# Designing a nanobody against phosphoribosyl-ATP pyrophosphatase

This site on phosphoribosyl-ATP pyrophosphatase from Parvibaculum lavamentivorans combines helices rich in carboxylates, a hydrophobic patch and a short polar loop. Covering it means displacing water from charged and polar groups, a cost that a binder must repay with interactions of its own. Every structure and binding outcome described here is computed rather than measured.

Target sequence: MAADASQLDRLFEVIAARKGADAGSSYTAKLLAKGVPACAQKLGEEAVETVIAAVSGDGGGVVSESADLLYHWLVLMAASNTDPADVYAELERREGRSGLTEKAARGER

Starting nanobody: EVQLAESGGGLVEPGGSLRLSCAASGRILDIKITGWGRQAPGKQRELVATIGRAGLINYVDSVKGRFTISRDNAKNTVYLQMNSLKPEDTAVYYCNAVLIVTFDHYLESWGQGTQVTVSS

Computed backbone of the complex, before any changes:
């Protein structure tokens, strides 16, 4: 089977399970133990690495830095007690479907 | 499994310059970040400059504007140009590399170090 976006949800479950685990044996546990500011800094660094790879025309670099970016984004989600599904729902809402539903709800009652 | 070899240290007067080199060999394709740390007498080792695989550069405030990190990918070599050197820059300087093994496990390698001494 080809890899798809469900990989993000599987990875998030592994990441979330590392909360409180031994920081000496898990880099994820170490990042989570450092807290939100440290997790956010790493995410920002990977975002810049992805941008540099892209503007340099390094297609392989875009893939590898994007994987690092997505991993650190999921770490930040776990550190912030935020479910990635809420982000997906917000993206769906911005496609217009949820906006029509919101207008109906506001205008209903 | 990355070997790091530093060179370029020495004795220099305040205000002087030195250029450090770090040649990497072994599993160099797995390197995510390279950089330079230093350890002054009686102090803990600190990273002072890093360069990411795509080119993102970071410096600690104490060297910003005076030190410049650069990389020659063809030679697998990272440089630290140190200008306007001060006595407080006296330390053993170590090359550093961080390798990704898995998303959850990174390996850190350090070279053997090169002495930089700044004194009048």
């Amino acid at each position: 089977m080809a890899a798809d976006a469900s990989q993000l949800d599987r990875l998030f479950e592994v990441i979330a399970a590392r909360k409180g685990a031994d920081a000496g044996s898990s880099y994820t546990a170490k990042l989570l133990a450092k807290g939100v500011p440290a997790c956010a800094q790493k995410l920002g660094e990977e975002a810049v690495e992805t941008v540099i790879a892209a503007v340099s025309g390094d297609g392989g670099g875009v893939v590898s830095e994007s994987a690092d970016l997505l991993y650190h984004w999921l770490v930040l989600m776990a550190a912030s007690n935020t479910d990635p599904a809420d982000v997906y729902a917000e993206l769906e809402r911005r496609e217009g479907r949820s906006g029509l539903t919101e207008k109906a709800a506001r205008g209903e009652r | 499994e990355v070997q790091l070899a530093e060179s370029g240290g020495g004795l220099v007067e305040p205000g002087g310059s030195l250029r450090l080199s770090c040649a990497a060999s072994g599993r160099i394709l797995d390197i995510k970040i390279t950089g330079w740390g230093r350890q002054a007498p009686g102090k803990q080792r600190e990273l002072v400059a890093t360069i990411g695989r795509a080119g993102l550069i970071n410096y600690v405030d104490s060297v910003k504007g005076r030190f410049t990190i650069s990389r020659d990918n063809a030679k697998n070599t990272v440089y630290l140009q140190m200008n306007s050197l001060k006595p407080e820059d006296t330390a053993v300087y170590y090359c550093n590399a961080v390798l990704i093994v898995t998303f959850d496990h990174y390996l850190e390698s350090w070279g053997q170090g090169t002495q930089v001494t700044v004194s009048s």

Numbering is sequential along each chain and follows no antibody scheme. At the start, the binder's CDR1 residue Lys32 forms salt bridges with target Glu46, Glu65 and Asp68. CDR2 gathers around target Glu49, while CDR3 reaches the hydrophobic patch and polar loop. Each round changes the best binder so far, called the incumbent.

## Round 1: Gly55His and Phe103Ile

In CDR2, the Gly55 backbone hydrogen-bonds to target Glu49. In CDR3, Phe103 rests against target Leu11, Val14 and Tyr71. With histidine and isoleucine in their places, predicted affinity falls sharply, and the starting design stays. The variant has no reliable pose, and the effects of the two changes cannot be separated.

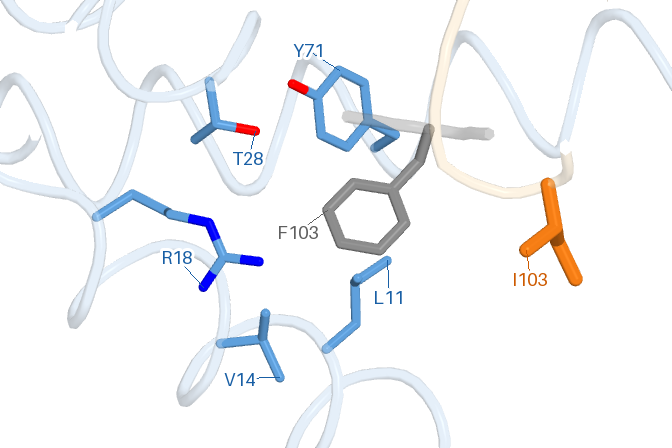
Phe103Ile laid onto the earlier pose, with the old side chain gray, the new one orange, and target Leu11, Val14 and Tyr71 blue. Dashes in these pictures mark polar contacts in a single prediction; the text counts only contacts that most of the models share.

## Round 2: Ala54Asn and Asp104Ser

Ala54 in CDR2 contacts target Glu49, Ile52, Ala53 and Glu65. Asp104 in CDR3 forms a salt bridge with target Arg18 and hydrogen bonds with Ser26, Tyr27 and Thr28. The variant scores far below the incumbent and cannot be placed with confidence. Crowding at 54, loss of charge at 104, or both could be responsible.

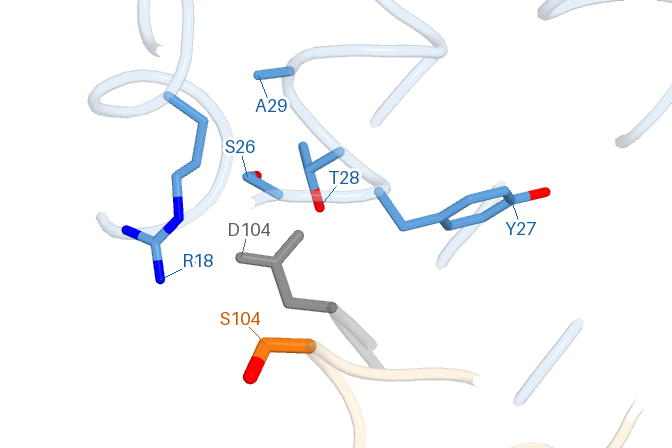
Asp104Ser laid onto the earlier pose, near target Arg18, Ser26, Tyr27 and Thr28.

## Round 3: Phe103Asn

A small amide replaces the ring lying against target Leu11, Val14 and Tyr71. Computed binding goes down. Asn103 only grazes target Gln7, Leu11 and Tyr71, and neighbouring Asp104 loses its contacts with target Ser26 and its backbone-to-backbone bond with Tyr27. The ring may both cover the patch and steady CDR3.

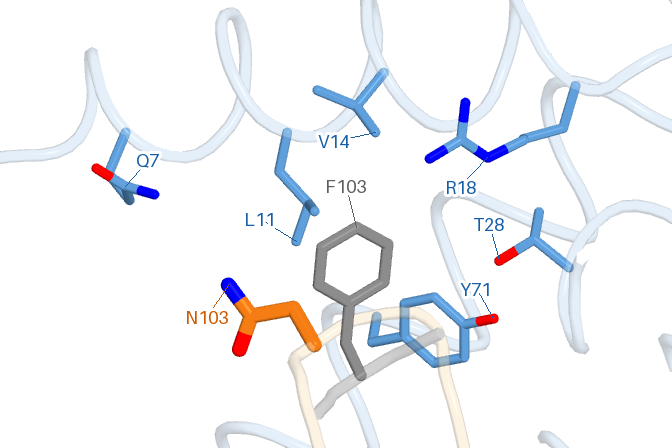
Phe103Asn with target Gln7, Leu11, Val14 and Tyr71.

## Round 4: Ile100Leu

Ile100 in CDR3, which just brushes target Asp68, becomes its isomer leucine. Predicted affinity is essentially unchanged, and the incumbent stays. Leucine makes the same marginal contact, suggesting that the position of the branch matters little here.

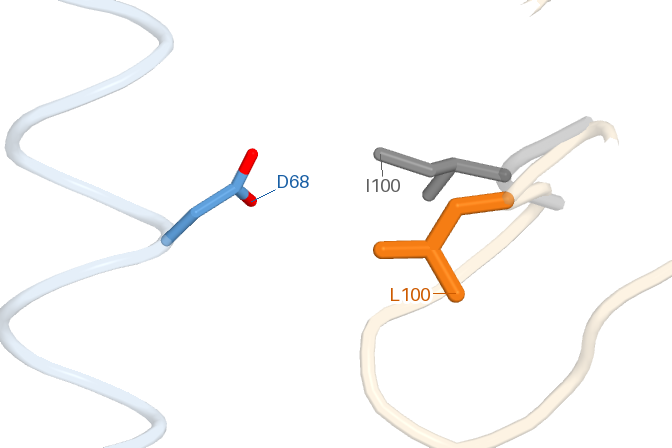
Ile100Leu beside target Asp68.

## Round 5: Asp104Phe

An aromatic ring replaces the carboxylate that engages target Arg18 and the stretch from Ser26 to Thr28. The variant underperforms heavily in silico, with no dependable pose. Phenylalanine's side chain can form neither the salt bridge nor the hydrogen bonds, a likely cause of the loss.

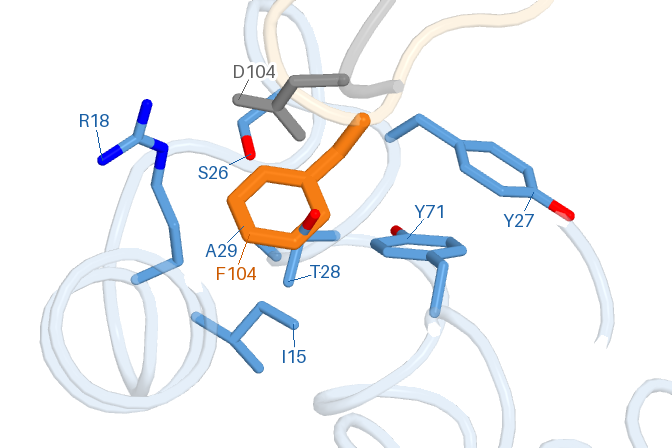
Asp104Phe laid onto the earlier pose, near target Arg18, Ser26, Tyr27 and Thr28.

## Round 6: Gly55Lys

Gly55, bonded through its backbone to target Glu49, gains a long cationic side chain. Predicted affinity is much lower, and the binding geometry becomes uncertain. Although the charge complements the surface, this turn may need glycine's small size or its unusual backbone freedom.

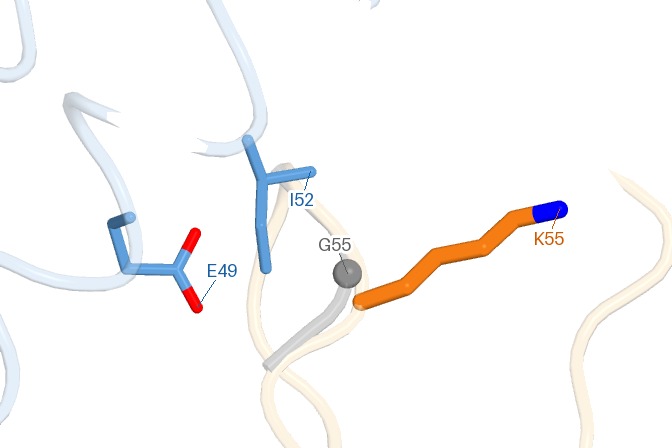
Gly55Lys with target Glu49 and Ile52.

## Round 7: Leu56Lys

Leu56 in CDR2 lies across target Glu45, Val48 and Glu49, with a backbone hydrogen bond to Glu49. With lysine there, computed binding goes down steeply, and no convincing complex emerges. Leucine probably covers the valine and the glutamates' nonpolar stems, where burying a charge would be costly.

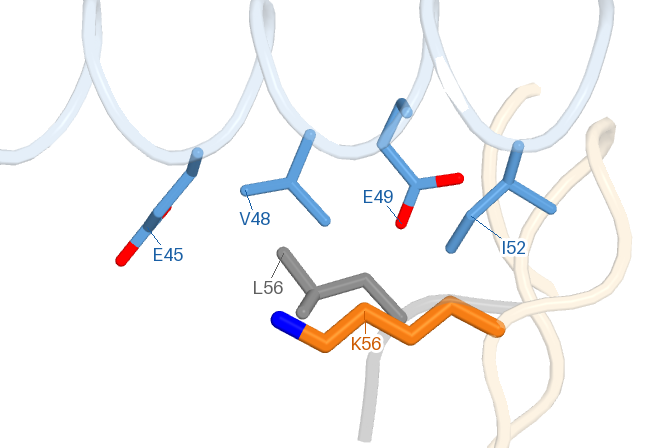
Leu56Lys with target Glu45, Val48, Glu49 and Ile52.

## Round 8: Gly55Ala and Asp104Glu

Each change adds one carbon, to Gly55 beside target Glu49 and to Asp104 at target Arg18 and the polar loop. The pair scores far below the incumbent and yields no trustworthy pose. Tight geometry at either position could explain why such conservative changes cost so much.

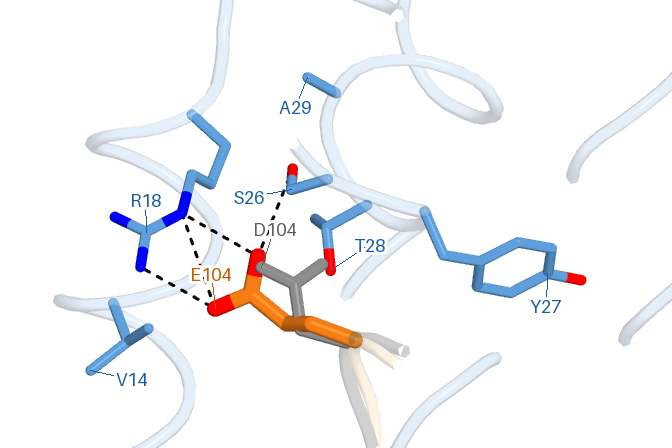
Asp104Glu with target Arg18, Ser26, Tyr27 and Thr28.

## Round 9: Phe103Met

Flexible methionine replaces the ring on target Leu11, Val14 and Tyr71. Predicted affinity falls a long way. Met103 finds no lasting contact, binder Asp104 lets go of target Ser26, and binder Lys32 loses its bridge to target Glu65. Binder Tyr106 gains contacts with target Asp68 and Tyr71, suggesting that the interface shifts without the ring.

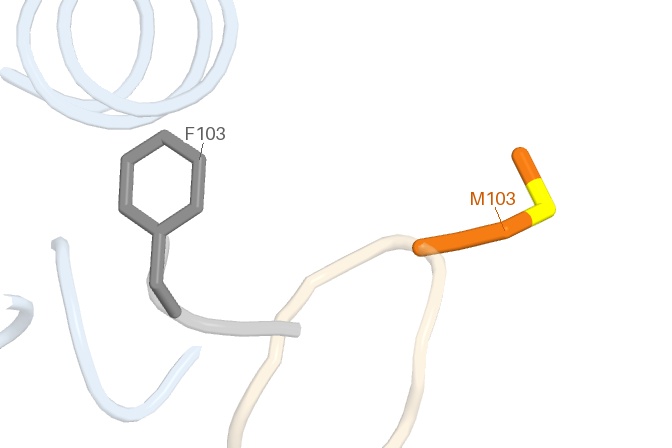
Phe103Met, with the old binder laid onto the new pose and no target residue near enough to draw.

## Round 10: Asp104Asn

This change keeps the shape of Asp104 but removes the charge facing target Arg18 and the polar loop. Computed binding goes down markedly. Asn104 only skims target Leu11, Arg18 and Thr28, and binder Phe103 slips off target Val14. Since size is preserved, the carboxylate itself appears to anchor this part of CDR3.

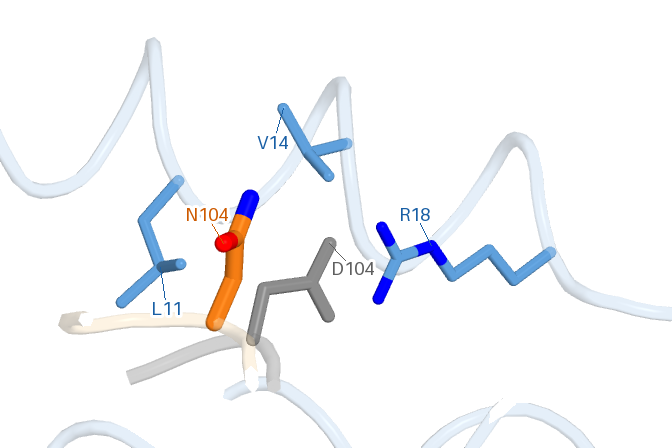
Asp104Asn near target Leu11, Val14 and Arg18, with the old binder laid onto the new pose.

## Round 11: Asn58Lys

Asn58 in CDR2, which scarcely reaches target Glu45, becomes lysine. Predicted affinity rises, and the variant becomes the incumbent. Lys58 lies along Glu45 and forms a salt bridge with it. Its length and charge seem to turn a marginal contact into a useful one.

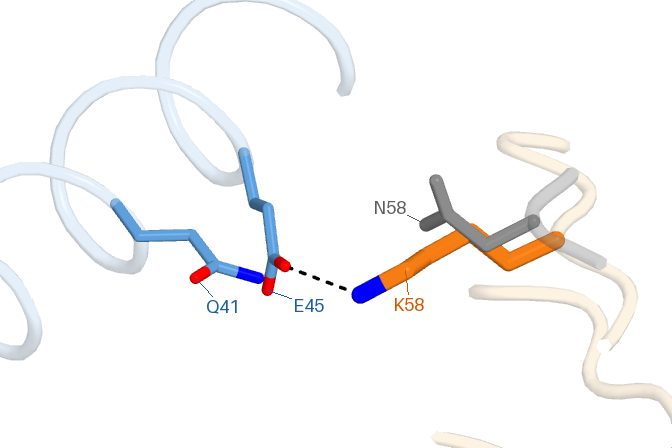
Asn58Lys with target Gln41 and Glu45.

## Round 12: Ala54Val

Valine replaces the alanine nestled among target Glu49, Ile52, Ala53 and Glu65. The variant scores far below the new incumbent and has no well-defined pose. Branching so near the backbone probably crowds the target helix and disturbs CDR2's hydrogen bonds to Glu49.

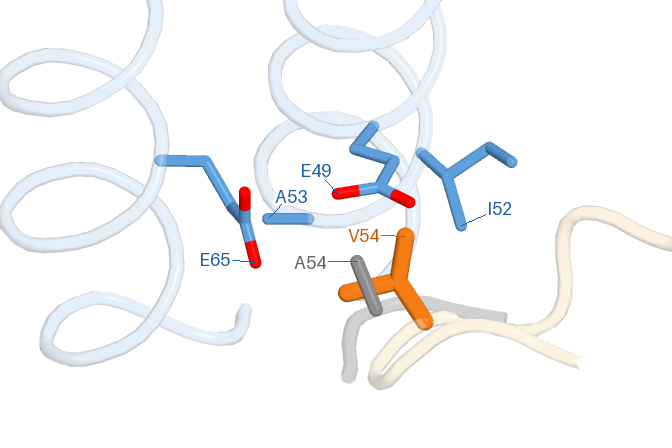
Ala54Val with target Glu49, Ile52, Ala53 and Glu65.

## Round 13: Ala54Gln

The same alanine, against target Glu49, Ile52, Ala53 and Glu65, now becomes glutamine. Predicted affinity is lower. Gln54 keeps these partners and the backbone hydrogen bond, so the contacts do not explain the loss. Confining a longer polar chain may carry a cost.

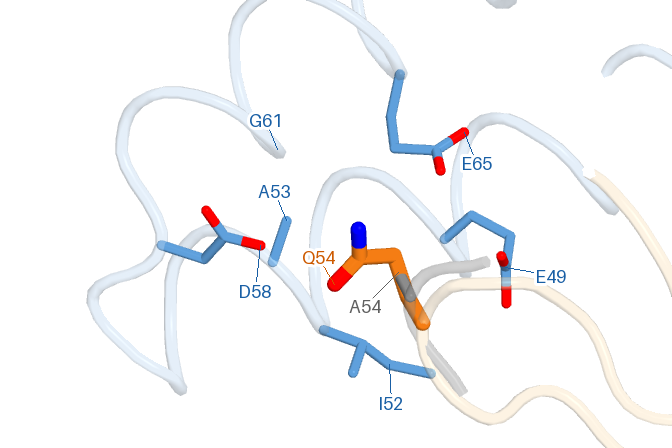
Ala54Gln with target Glu49, Ile52, Ala53 and Glu65.

## Round 14: Gly52Ser

Binder Gly52 in CDR2, in faint contact with target Glu49, becomes serine. Computed binding goes down sharply. No reliable pose is available to show why, though a hydroxyl here might interfere with the loop's hydrogen bonding.

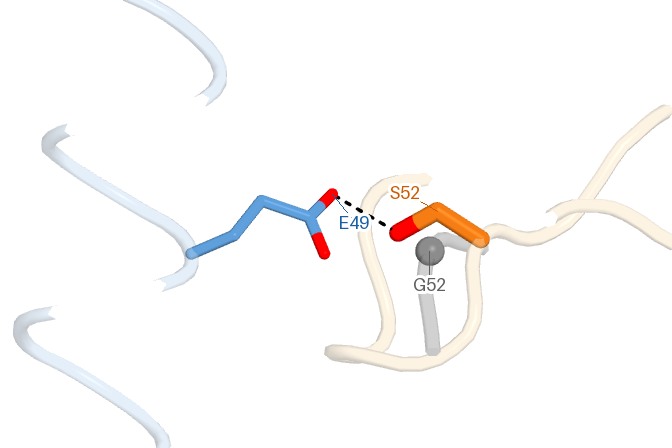
Gly52Ser beside target Glu49.

## Round 15: Arg53Tyr and Phe103Leu

Arg53 in CDR2 forms salt bridges with target Glu65 and Asp68 and a backbone hydrogen bond to Glu49. Binder Phe103 covers target Leu11, Val14 and Tyr71. The double variant underperforms by a wide margin in silico, and its placement is unresolved. Lost charge pairing and poorer coverage of the patch are both plausible causes.

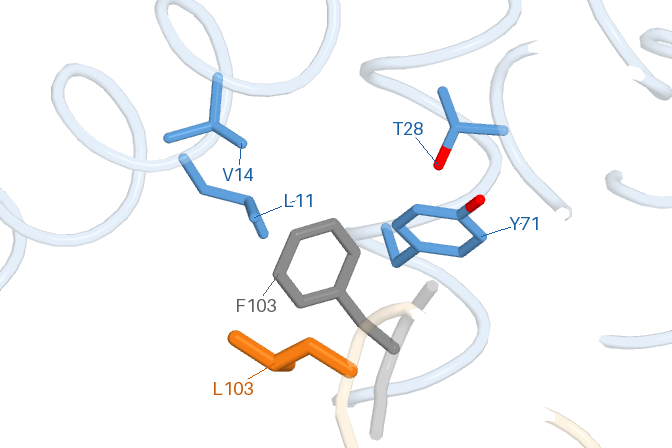
Phe103Leu laid onto the earlier pose, near target Leu11, Val14 and Tyr71.

## Round 16: Gly52Phe and Val101Ile

Binder Gly52 only grazes target Glu49, and Val101 in CDR3 has no consistent target contact. The variant outperforms the incumbent in silico, and both changes carry forward. Phe52 lies against target Glu45 and Glu49, while Ile101 still has no steady partner. Binder Lys32 gains a salt bridge to target Glu49, and binder Ala54 loses contact with target Ala53. The ring's added packing is the likelier cause, though neither change is tested alone.

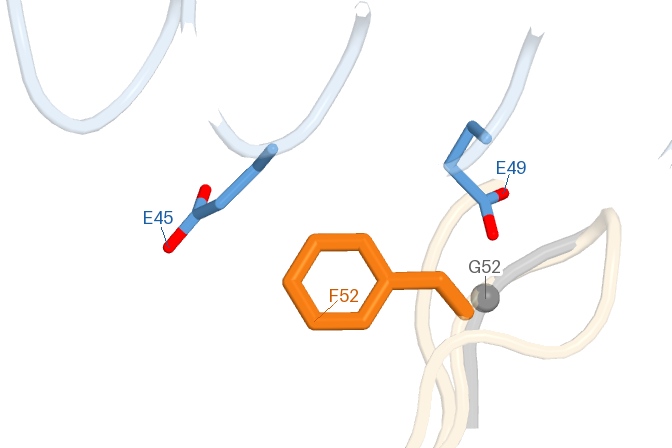
Gly52Phe with target Glu45 and Glu49.

## Round 17: Phe103Met

Methionine again replaces the ring on target Leu11, Val14 and Tyr71, now in the updated incumbent. Predicted affinity falls. Met103 contacts Leu11 and Tyr71 and makes a backbone hydrogen bond to target Thr28, but misses Val14. Binder Ile100 gains contact with target Tyr27, while Asp104 loses hydrogen bonds to the Tyr27 and Thr28 backbone. The ring again seems to help position its neighbour.

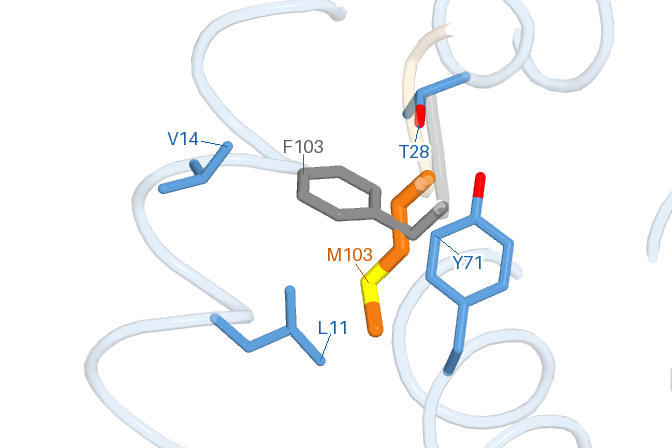
Phe103Met with target Leu11, Val14, Thr28 and Tyr71.

## Round 18: Phe52Ile and Tyr106Ser

Two binder rings are replaced: Phe52, on target Glu45 and Glu49, and Tyr106 in CDR3, on target Tyr27. Predicted affinity is far lower, with no credible pose. Lost packing at either position, or isoleucine's branching within CDR2, could account for it.

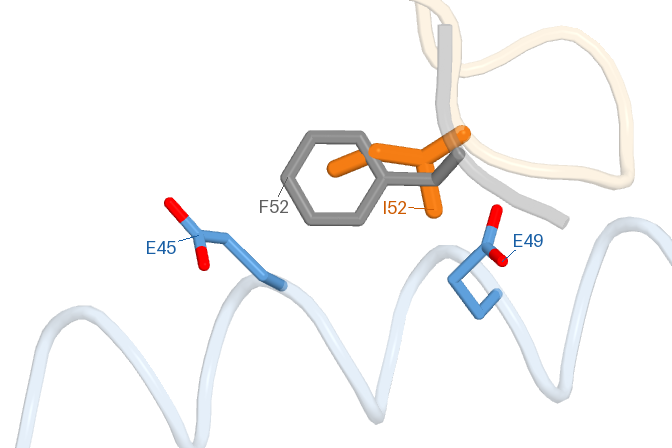
Phe52Ile laid onto the earlier pose, near target Glu45 and Glu49.

## Round 19: Tyr106Arg

Arginine replaces the tyrosine resting on target Tyr27. The variant scores above the incumbent and succeeds it. Arg106 keeps the Tyr27 contact, and binder Lys58 renews its packing against target Glu45. The arginine also sits near the like charge of target Lys42, so its contacts do not readily explain the gain. Longer-range attraction to the acidic surface may contribute.

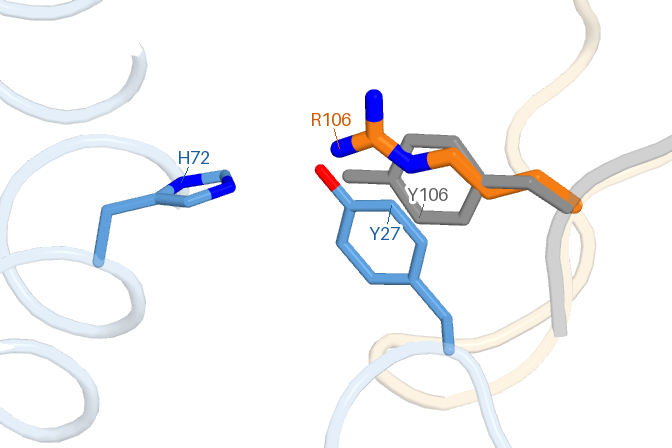
Tyr106Arg with target Tyr27 and His72.

## The final design

The best design carries Gly52Phe, Asn58Lys, Val101Ile and Tyr106Arg. Its predicted affinity is far higher than that of the start, and its interface is modelled with confidence.

Final sequence: EVQLAESGGGLVEPGGSLRLSCAASGRILDIKITGWGRQAPGKQRELVATIFRAGLIKYVDSVKGRFTISRDNAKNTVYLQMNSLKPEDTAVYYCNAVLIITFDHRLESWGQGTQVTVSS

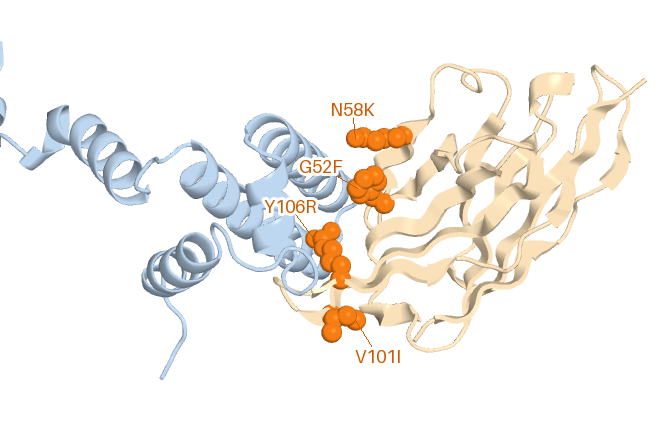
The final complex, with the target pale blue, the binder pale orange and the changed side chains as orange spheres.

## What this target wants from a binder

On the acidic helices, the predictions favor a CDR2 whose backbone, from Arg53 to Leu56, hydrogen-bonds to target Glu49. They prefer small Ala54, glycine at 55 and hydrophobic Leu56, with Phe52 apparently adding useful packing. Binder Lys32, Arg53 and Lys58 pair with the surrounding carboxylates, though only Lys58 is tested in isolation.

In CDR3, the predictions favor aromatic Phe103 on target Leu11, Val14 and Tyr71, beside the short carboxylate of Asp104 at target Arg18 and the polar loop. These two appear to support each other, since changing either can cost the other its contacts. Arginine is preferred to tyrosine at 106.

The predictions argue against enlarging 54 or 55, placing serine at 52, or replacing Phe103 or Asp104. They also distinguish among sites for positive charge: it helps computed binding at 58 and 106, but lysine at 55 or 56 is strongly disfavored despite the glutamates nearby.